# Editing a minibinder against a Patescibacteria four helix bundle protein

The target was a four helix bundle protein from the Patescibacteria group, possibly one domain of it.

Target sequence: MIWFKFYQIIPKAHRHTLGQQIDTLWIELIKTLATATFLQRQEKLPYVRLAIQKVDTLKVLLMILWEAGSLQNEQYISLSIPIEEIGKNLGGWSGQLEKQNSPTSPNGKAGKK

Starting binder: MSRRRRRERRRRLRELFAEYMAAIRELAELIRRMPRRPASRDDARRLRRIVRKLVRALYQLDRIVDED

Folding the sequences together gives this model.
Amino acid sequence: MIWFKFYQIIPKAHRHTLGQQIDTLWIELIKTLATATFLQRQEKLPYVRLAIQKVDTLKVLLMILWEAGSLQNEQYISLSIPIEEIGKNLGGWSGQLEKQNSPTSPNGKAGKK
Amino acid sequence: MSRRRRRERRRRLRELFAEYMAAIRELAELIRRMPRRPASRDDARRLRRIVRKLVRALYQLDRIVDED
């Protein structure tokens, strides 16, 4: 109840600014992912880590939209599910790349003859 | 603002949010598969389509909410 009263005083320009920041993060995330896809394995890790940071920032901005009343509770919860999945899969990819880039990787022993 | 127009606006908002959700789920599926596949032009094309859907849908949602 009290938060809806605060939402009513938030200027339209502030809501547009949050939307523009969220749009920018989607563009940057997808640009970063595209770069990681085409790089050699040894070069991917910094970009996958950057993608994780973009997802974390995106979660914060979406939470701010929700607190400002621009998202209903059900909308915020629904968004959170696939965005958490994205974060988990990027984290797993990062961990995979860390192991593959290690000089002492167990898979390095099983390699070529 | 009439009750009919308010009801139509709510329907439009639900449809736009559903499109936004679908784009995010498409991205989640693509990211799940990316570590297991070589790079392809199809992946780059899909990423570009996904970002366009996300940016348009959020902009339209923000404008509809602001009309209240």

All structures and binding outcomes here were computed by a prediction model, not measured.

## Mutant 1

Consider F17->Y/Y20->E/M34->Q, which greatly worsened predicted binding and was discarded. On the binder's first helix, F17 had rested against target Q75, S78 and L79, Y20 had hydrogen-bonded to target W26, and M34 had met target L33 and W93. The mutant could not be placed reliably, perhaps because every edit added polarity against a largely nonpolar surface.

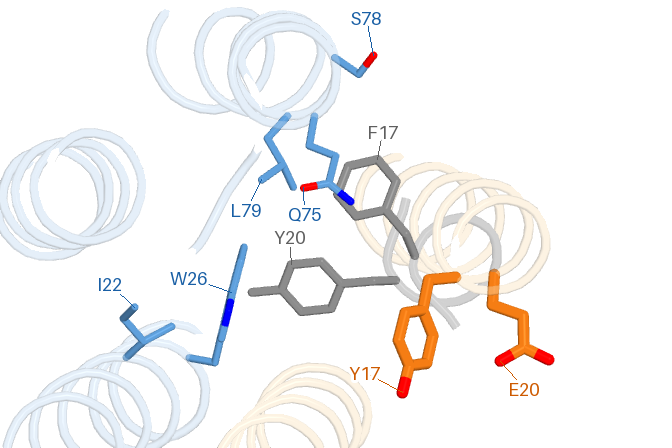
F17->Y/Y20->E laid onto the earlier pose near target W26, Q75 and L79, with old side chains gray, new ones orange and target residues blue. Here and below, any dashes link polar atoms that lie close in one sampled model; the text goes by what most predictions agree on, which may be fewer bonds.

## Mutant 2

Following F17->T/P35->L/V55->R/D66->S, the modelled complex was far less stable, with no dependable pose. The edits removed the ring at 17, replaced a proline against target W93, charged the second-helix valine beside target D23 and I27, and gave up a salt bridge to target R15.

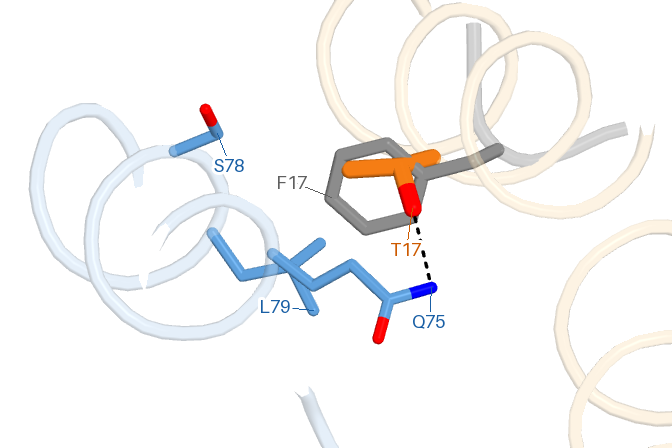
F17->T beside target Q75, S78 and L79.

## Mutant 3

In the A28->G/L47->F/V55->S variant, predicted recognition of the target was much poorer. F47 reached beyond target I30 and A34 to L33 and T37, but G28 only grazed target I86 and N89, and S55 scarcely met target I27. Binder M34 and L58 also lost contacts, so thinner packing elsewhere may have outweighed the ring's reach.

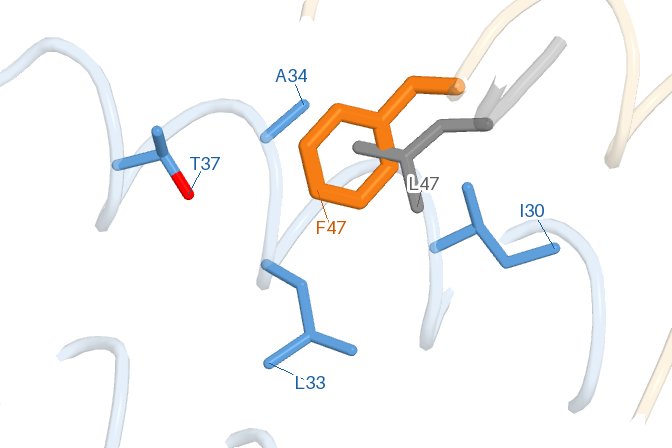
L47->F among target I30, L33, A34 and T37.

## Mutant 4

Consider I24->L/P35->Q/A39->G/S40->D, which sharply weakened predicted binding. I24 had sat against target W26 and P82, and the loop's A39 against target T37 and F38. Loosening the loop and adding polar groups around it may have hurt, but the pose was too uncertain to tell.

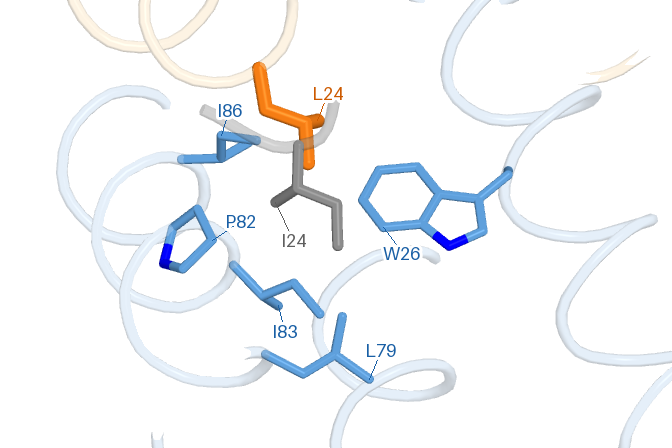
I24->L near target W26 and P82.

## Mutant 5

Following F17->L/I24->L/A39->G/V55->A, the predicted complex was much less stable. L24 kept isoleucine's partners, but L17 merely brushed target Q75, G39 hardly reached target T37, and A55 lost touch altogether. The smaller side chains probably covered too little surface.

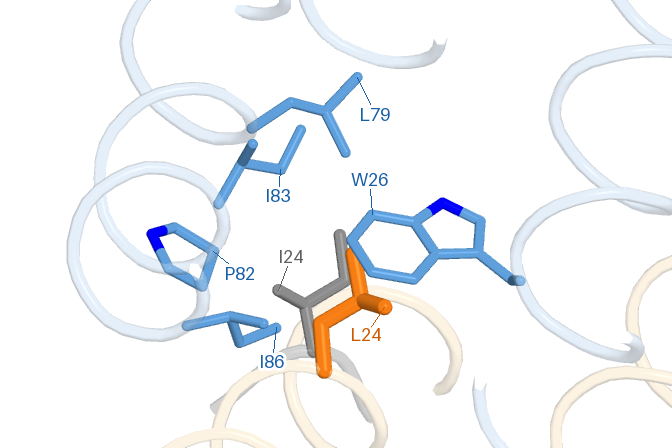
I24->L with target W26, L79 and P82.

## Mutant 6

In the M21->S/I24->A/L27->I/V55->K variant, modelled recognition was far poorer. S21 traded packing against target S78, L79 and P82 for a hydrogen bond to the S78 backbone, and K55 only skimmed target I27. Both A24 and I27 on the binder let go of target W26, and Y20 lost its hydrogen bond there. Uncovering that tryptophan was plausibly costly.

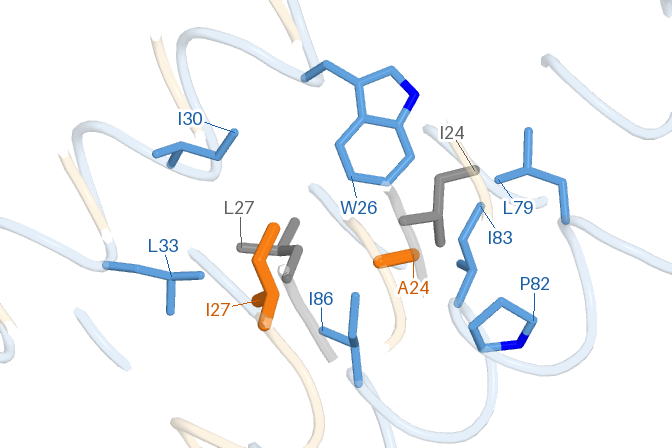
L27->I/I24->A around target W26, I30, P82 and I86.

## Mutant 7

Consider R32->G/P35->A/V51->R, which improved predicted binding and became the baseline. A35 kept proline's contact with target W93, while R51 held target I30 but released W26 and I27. G32 largely withdrew from target N89, which now hydrogen-bonded to the backbone of binder A28. Removing the arginine and proline may have let the first helix settle differently, though no edit was tested alone.

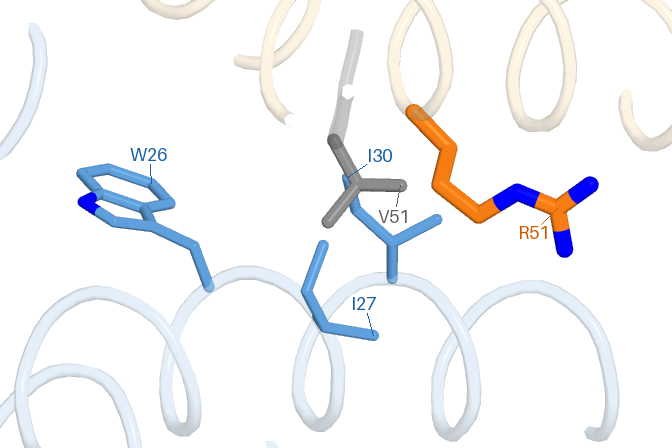
V51->R beside target W26, I27 and I30.

## Mutant 8

Following Y20->R/L47->A/L54->I/D62->R, the computed complex was far less stable and had no trustworthy pose. R62 removed a like-charge pairing with target D23. Any benefit was presumably swamped by losing the tyrosine at target W26, trimming the leucine against target I30, L33 and A34, or reshaping L54, another partner of W26.

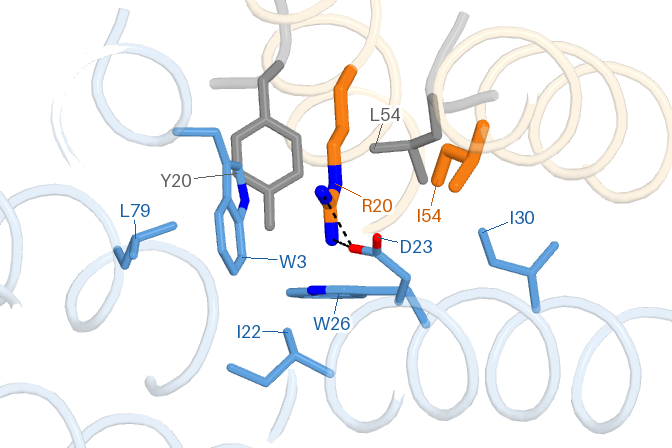
Y20->R/L54->I near target W26, I30 and L79.

## Mutant 9

In the I31->D/M34->V/A35->M variant, predicted recognition was much poorer, and the binder found no convincing placement. I31 had nestled among target L33, I86, N89 and L90, with M34 and A35 against target W93. A carboxylate in that mostly greasy site was the likeliest culprit, since burying charge is expensive.

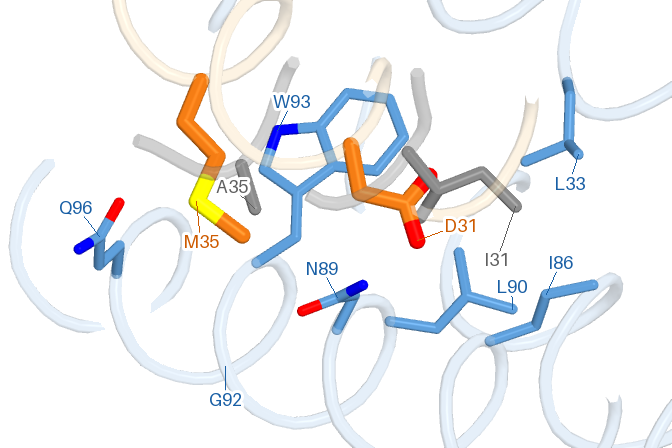
I31->D/A35->M near target L33, I86, L90 and W93.

## Mutant 10

Consider Y20->L/I24->V/R25->K/D62->F, which worsened predicted binding. V24 added target L79 and I83 to its partners and F62 found target G19, while K25 eased away from target P82. L20 made no lasting contact, suggesting that leucine could replace neither tyrosine's reach nor its hydrogen bond to target W26.

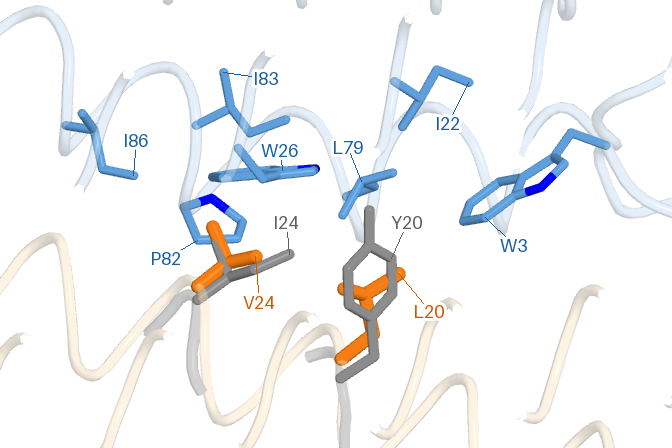
I24->V/Y20->L around target W26, L79, P82 and I83.

## Mutant 11

Following F17->T/Y20->I/A35->L/D43->Y, the modelled complex was much less stable. L35 spread across target N89, G92 and W93, and Y43 stayed against target T37. T17 and I20, however, both disengaged, so the loss of the aromatic pair around target L79 probably dominated.

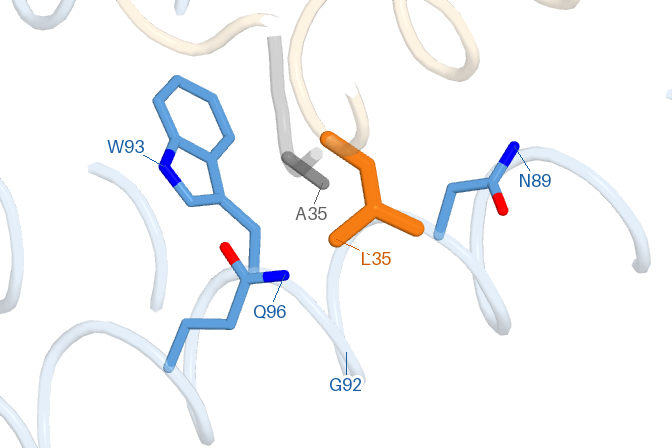
A35->L beside target N89, G92 and W93.

## Mutant 12

In the R14->A/F17->L/I24->L/D66->R variant, predicted recognition was poorer. Position 14 stayed off the interface and L24 retained target W26 and P82. L17 kept target Q75 but lost L79, while R66 exchanged a hydrogen bond to target H16 for a glancing contact with target Q20. Either loss could have contributed.

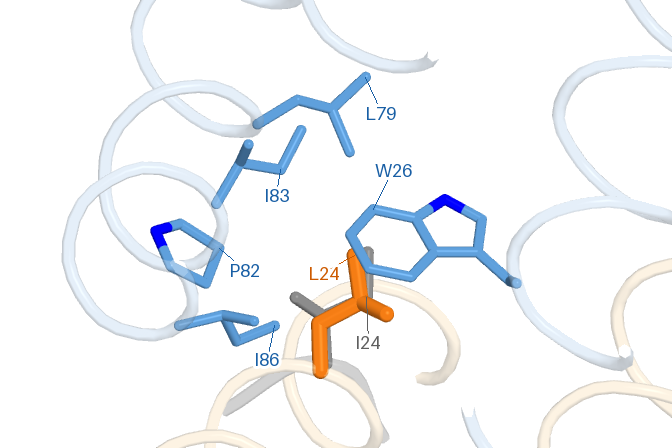
I24->L against target W26 and P82.

## Mutant 13

Consider I31->V/P38->G/L58->M/D62->E, which strengthened predicted binding and was carried forward as the baseline. V31 kept target I86 and L90 but gave up L33 and N89, and G38, like the proline, stayed clear of the target. M58 added target I27 to D23 and W26. E62 lay lightly against target H16, without the old like-charge approach to D23. Methionine's reach and reduced repulsion were both plausible contributors, and the backbone bond from binder A28 to target N89 proved dispensable.

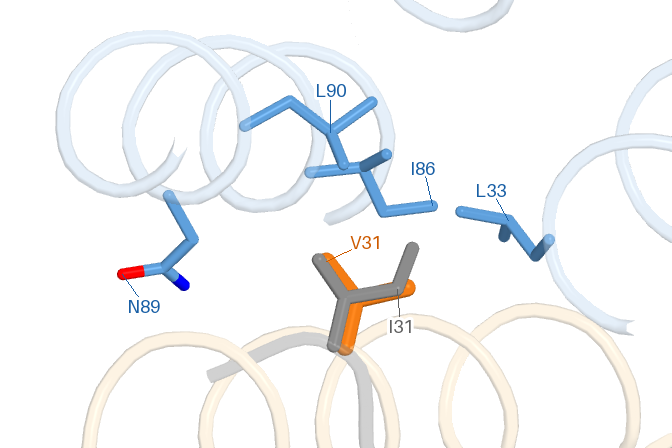
I31->V among target L33, I86, N89 and L90.

## Mutant 14

Following F17->L/I24->L/E62->A, the predicted complex was less stable. L24 again preserved its contacts, and A62 gave up only a faint one with target H16. The clearest change was at 17, where leucine left target Q75 and L79, again suggesting that the ring mattered.

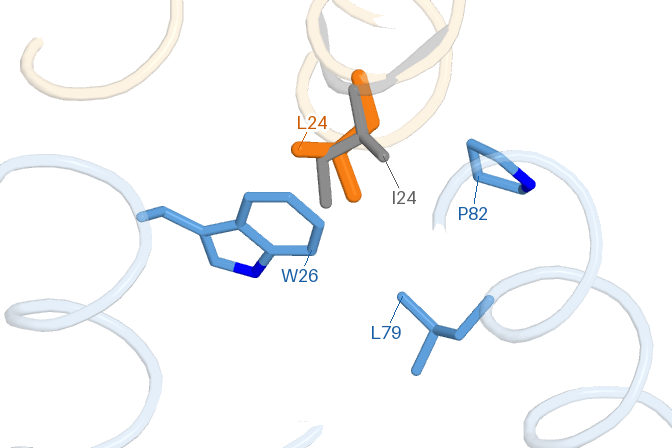
I24->L near target W26, L79 and P82.

## Mutant 15

In the L27->M/A28->N/M34->Y/L47->F variant, computed recognition was far poorer. L27 had fitted against target W26, I30 and I86, and A28 against target P82 and I86. Larger residues at 28, 34 and 47 may have crowded the interface, but no reliable pose was available to check.

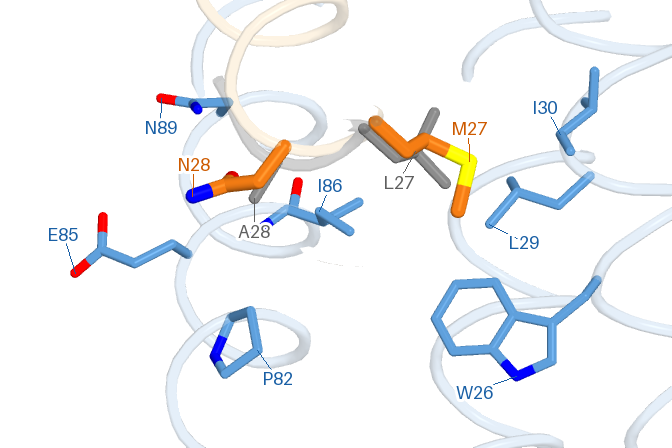
L27->M/A28->N near target W26, I30, P82 and I86.

## Mutant 16

Consider M21->F/A28->V/A35->M/A39->V, which greatly worsened predicted binding. F21 exchanged target P82 for Q75, V28 added target E85, M35 reached target Q96 with a backbone hydrogen bond, and V39 kept its partners. Binder V31 lost target I86, but the contacts did not explain so large a decline.

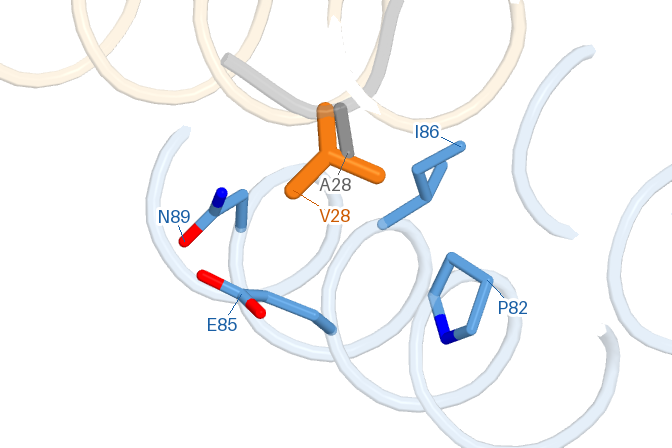
A28->V beside target P82, E85 and I86.

## Mutant 17

Following I24->L/A28->Q/L54->Y, the modelled complex was less stable. L24 gained target L79 and I83, Q28 gained target E85, and Y54 pressed more firmly against target W26 and I30. Yet binder Y20 lost both its hydrogen bond to W26 and its contact with L79, as though the added bulk had displaced it.

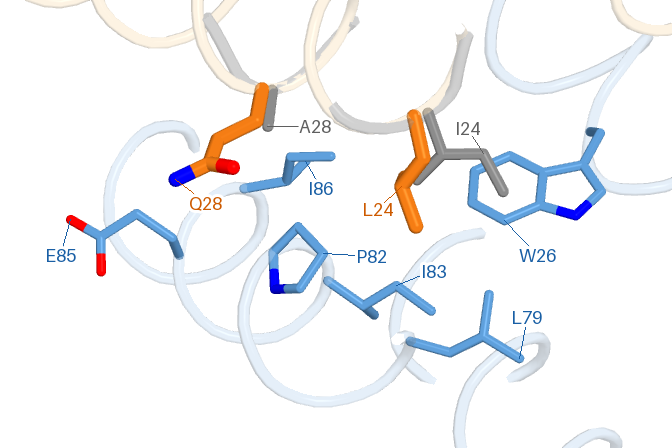
I24->L/A28->Q around target W26, P82, E85 and I86.

## Mutant 18

In the I24->V/A28->Y/M58->K variant, predicted recognition was poorer. V24 held its contacts, while Y28 shifted from target P82 toward E85. K58 formed a salt bridge with target D23 but abandoned W26 and I27, and the ion pair apparently failed to repay the lost packing.

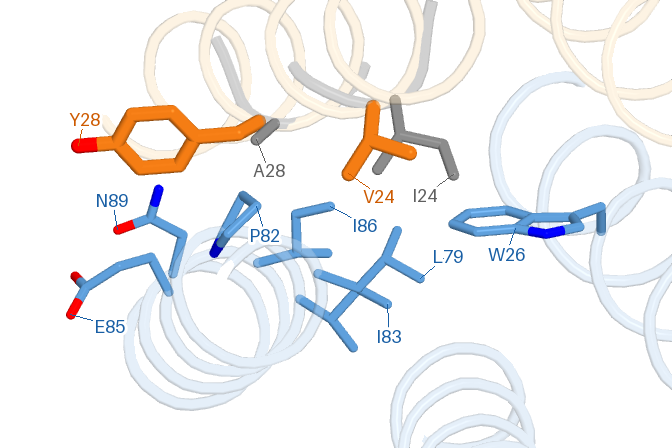
I24->V/A28->Y around target W26, P82, E85 and I86.

## What the target wants

The best design was mutant 13, which combined I31->V/R32->G/P35->A/P38->G/V51->R/L58->M/D62->E. Its interface was modelled with confidence, and its predicted binding was far better than the starting binder's.

Final binder: MSRRRRRERRRRLRELFAEYMAAIRELAELVGRMARRGASRDDARRLRRIRRKLVRAMYQLERIVDED

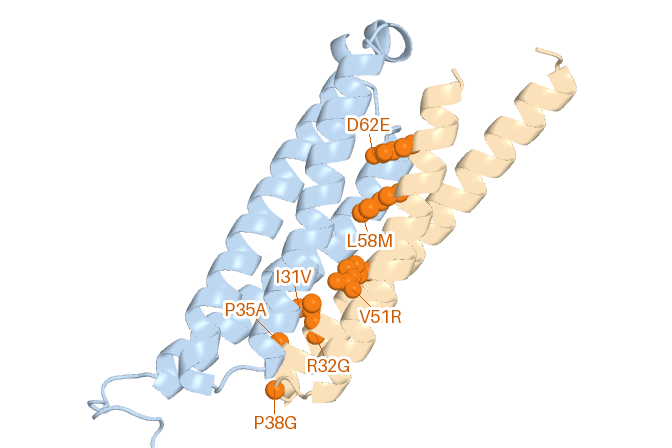
The whole final complex, with the target pale blue, the binder pale orange and side chains that differ from the start as orange spheres.

Because edits always came in groups, preferences at single positions remain inferences. The predictions favored a mostly nonpolar face around target W26, I30, L79, P82 and I86. On the binder's first helix, that meant aromatic F17 and Y20 over target L79, with Y20 hydrogen-bonded to W26, followed by aliphatic M21, I24 and L27. Alanine suited position 28, valine served at 31 against target I86 and L90, and M34, A35 and the loop's A39 covered target W93.

On the second helix, the predictions favored A44 against target F38, L47 against target I30, L33 and A34, and a long nonpolar residue at 58 across target D23, W26 and I27. Arginine was accommodated at 51, and E62 avoided crowding the charge of target D23.

The predictions disfavored mutants that replaced F17, Y20 or V55, put a charge at 31 or 58, or made A28 larger or smaller. Leucine at 24 could keep isoleucine's contacts but never appeared in an improved design. Extra contacts from bulkier residues were a poor guide to predicted binding, especially when they came with a looser hold on target W26 or I86.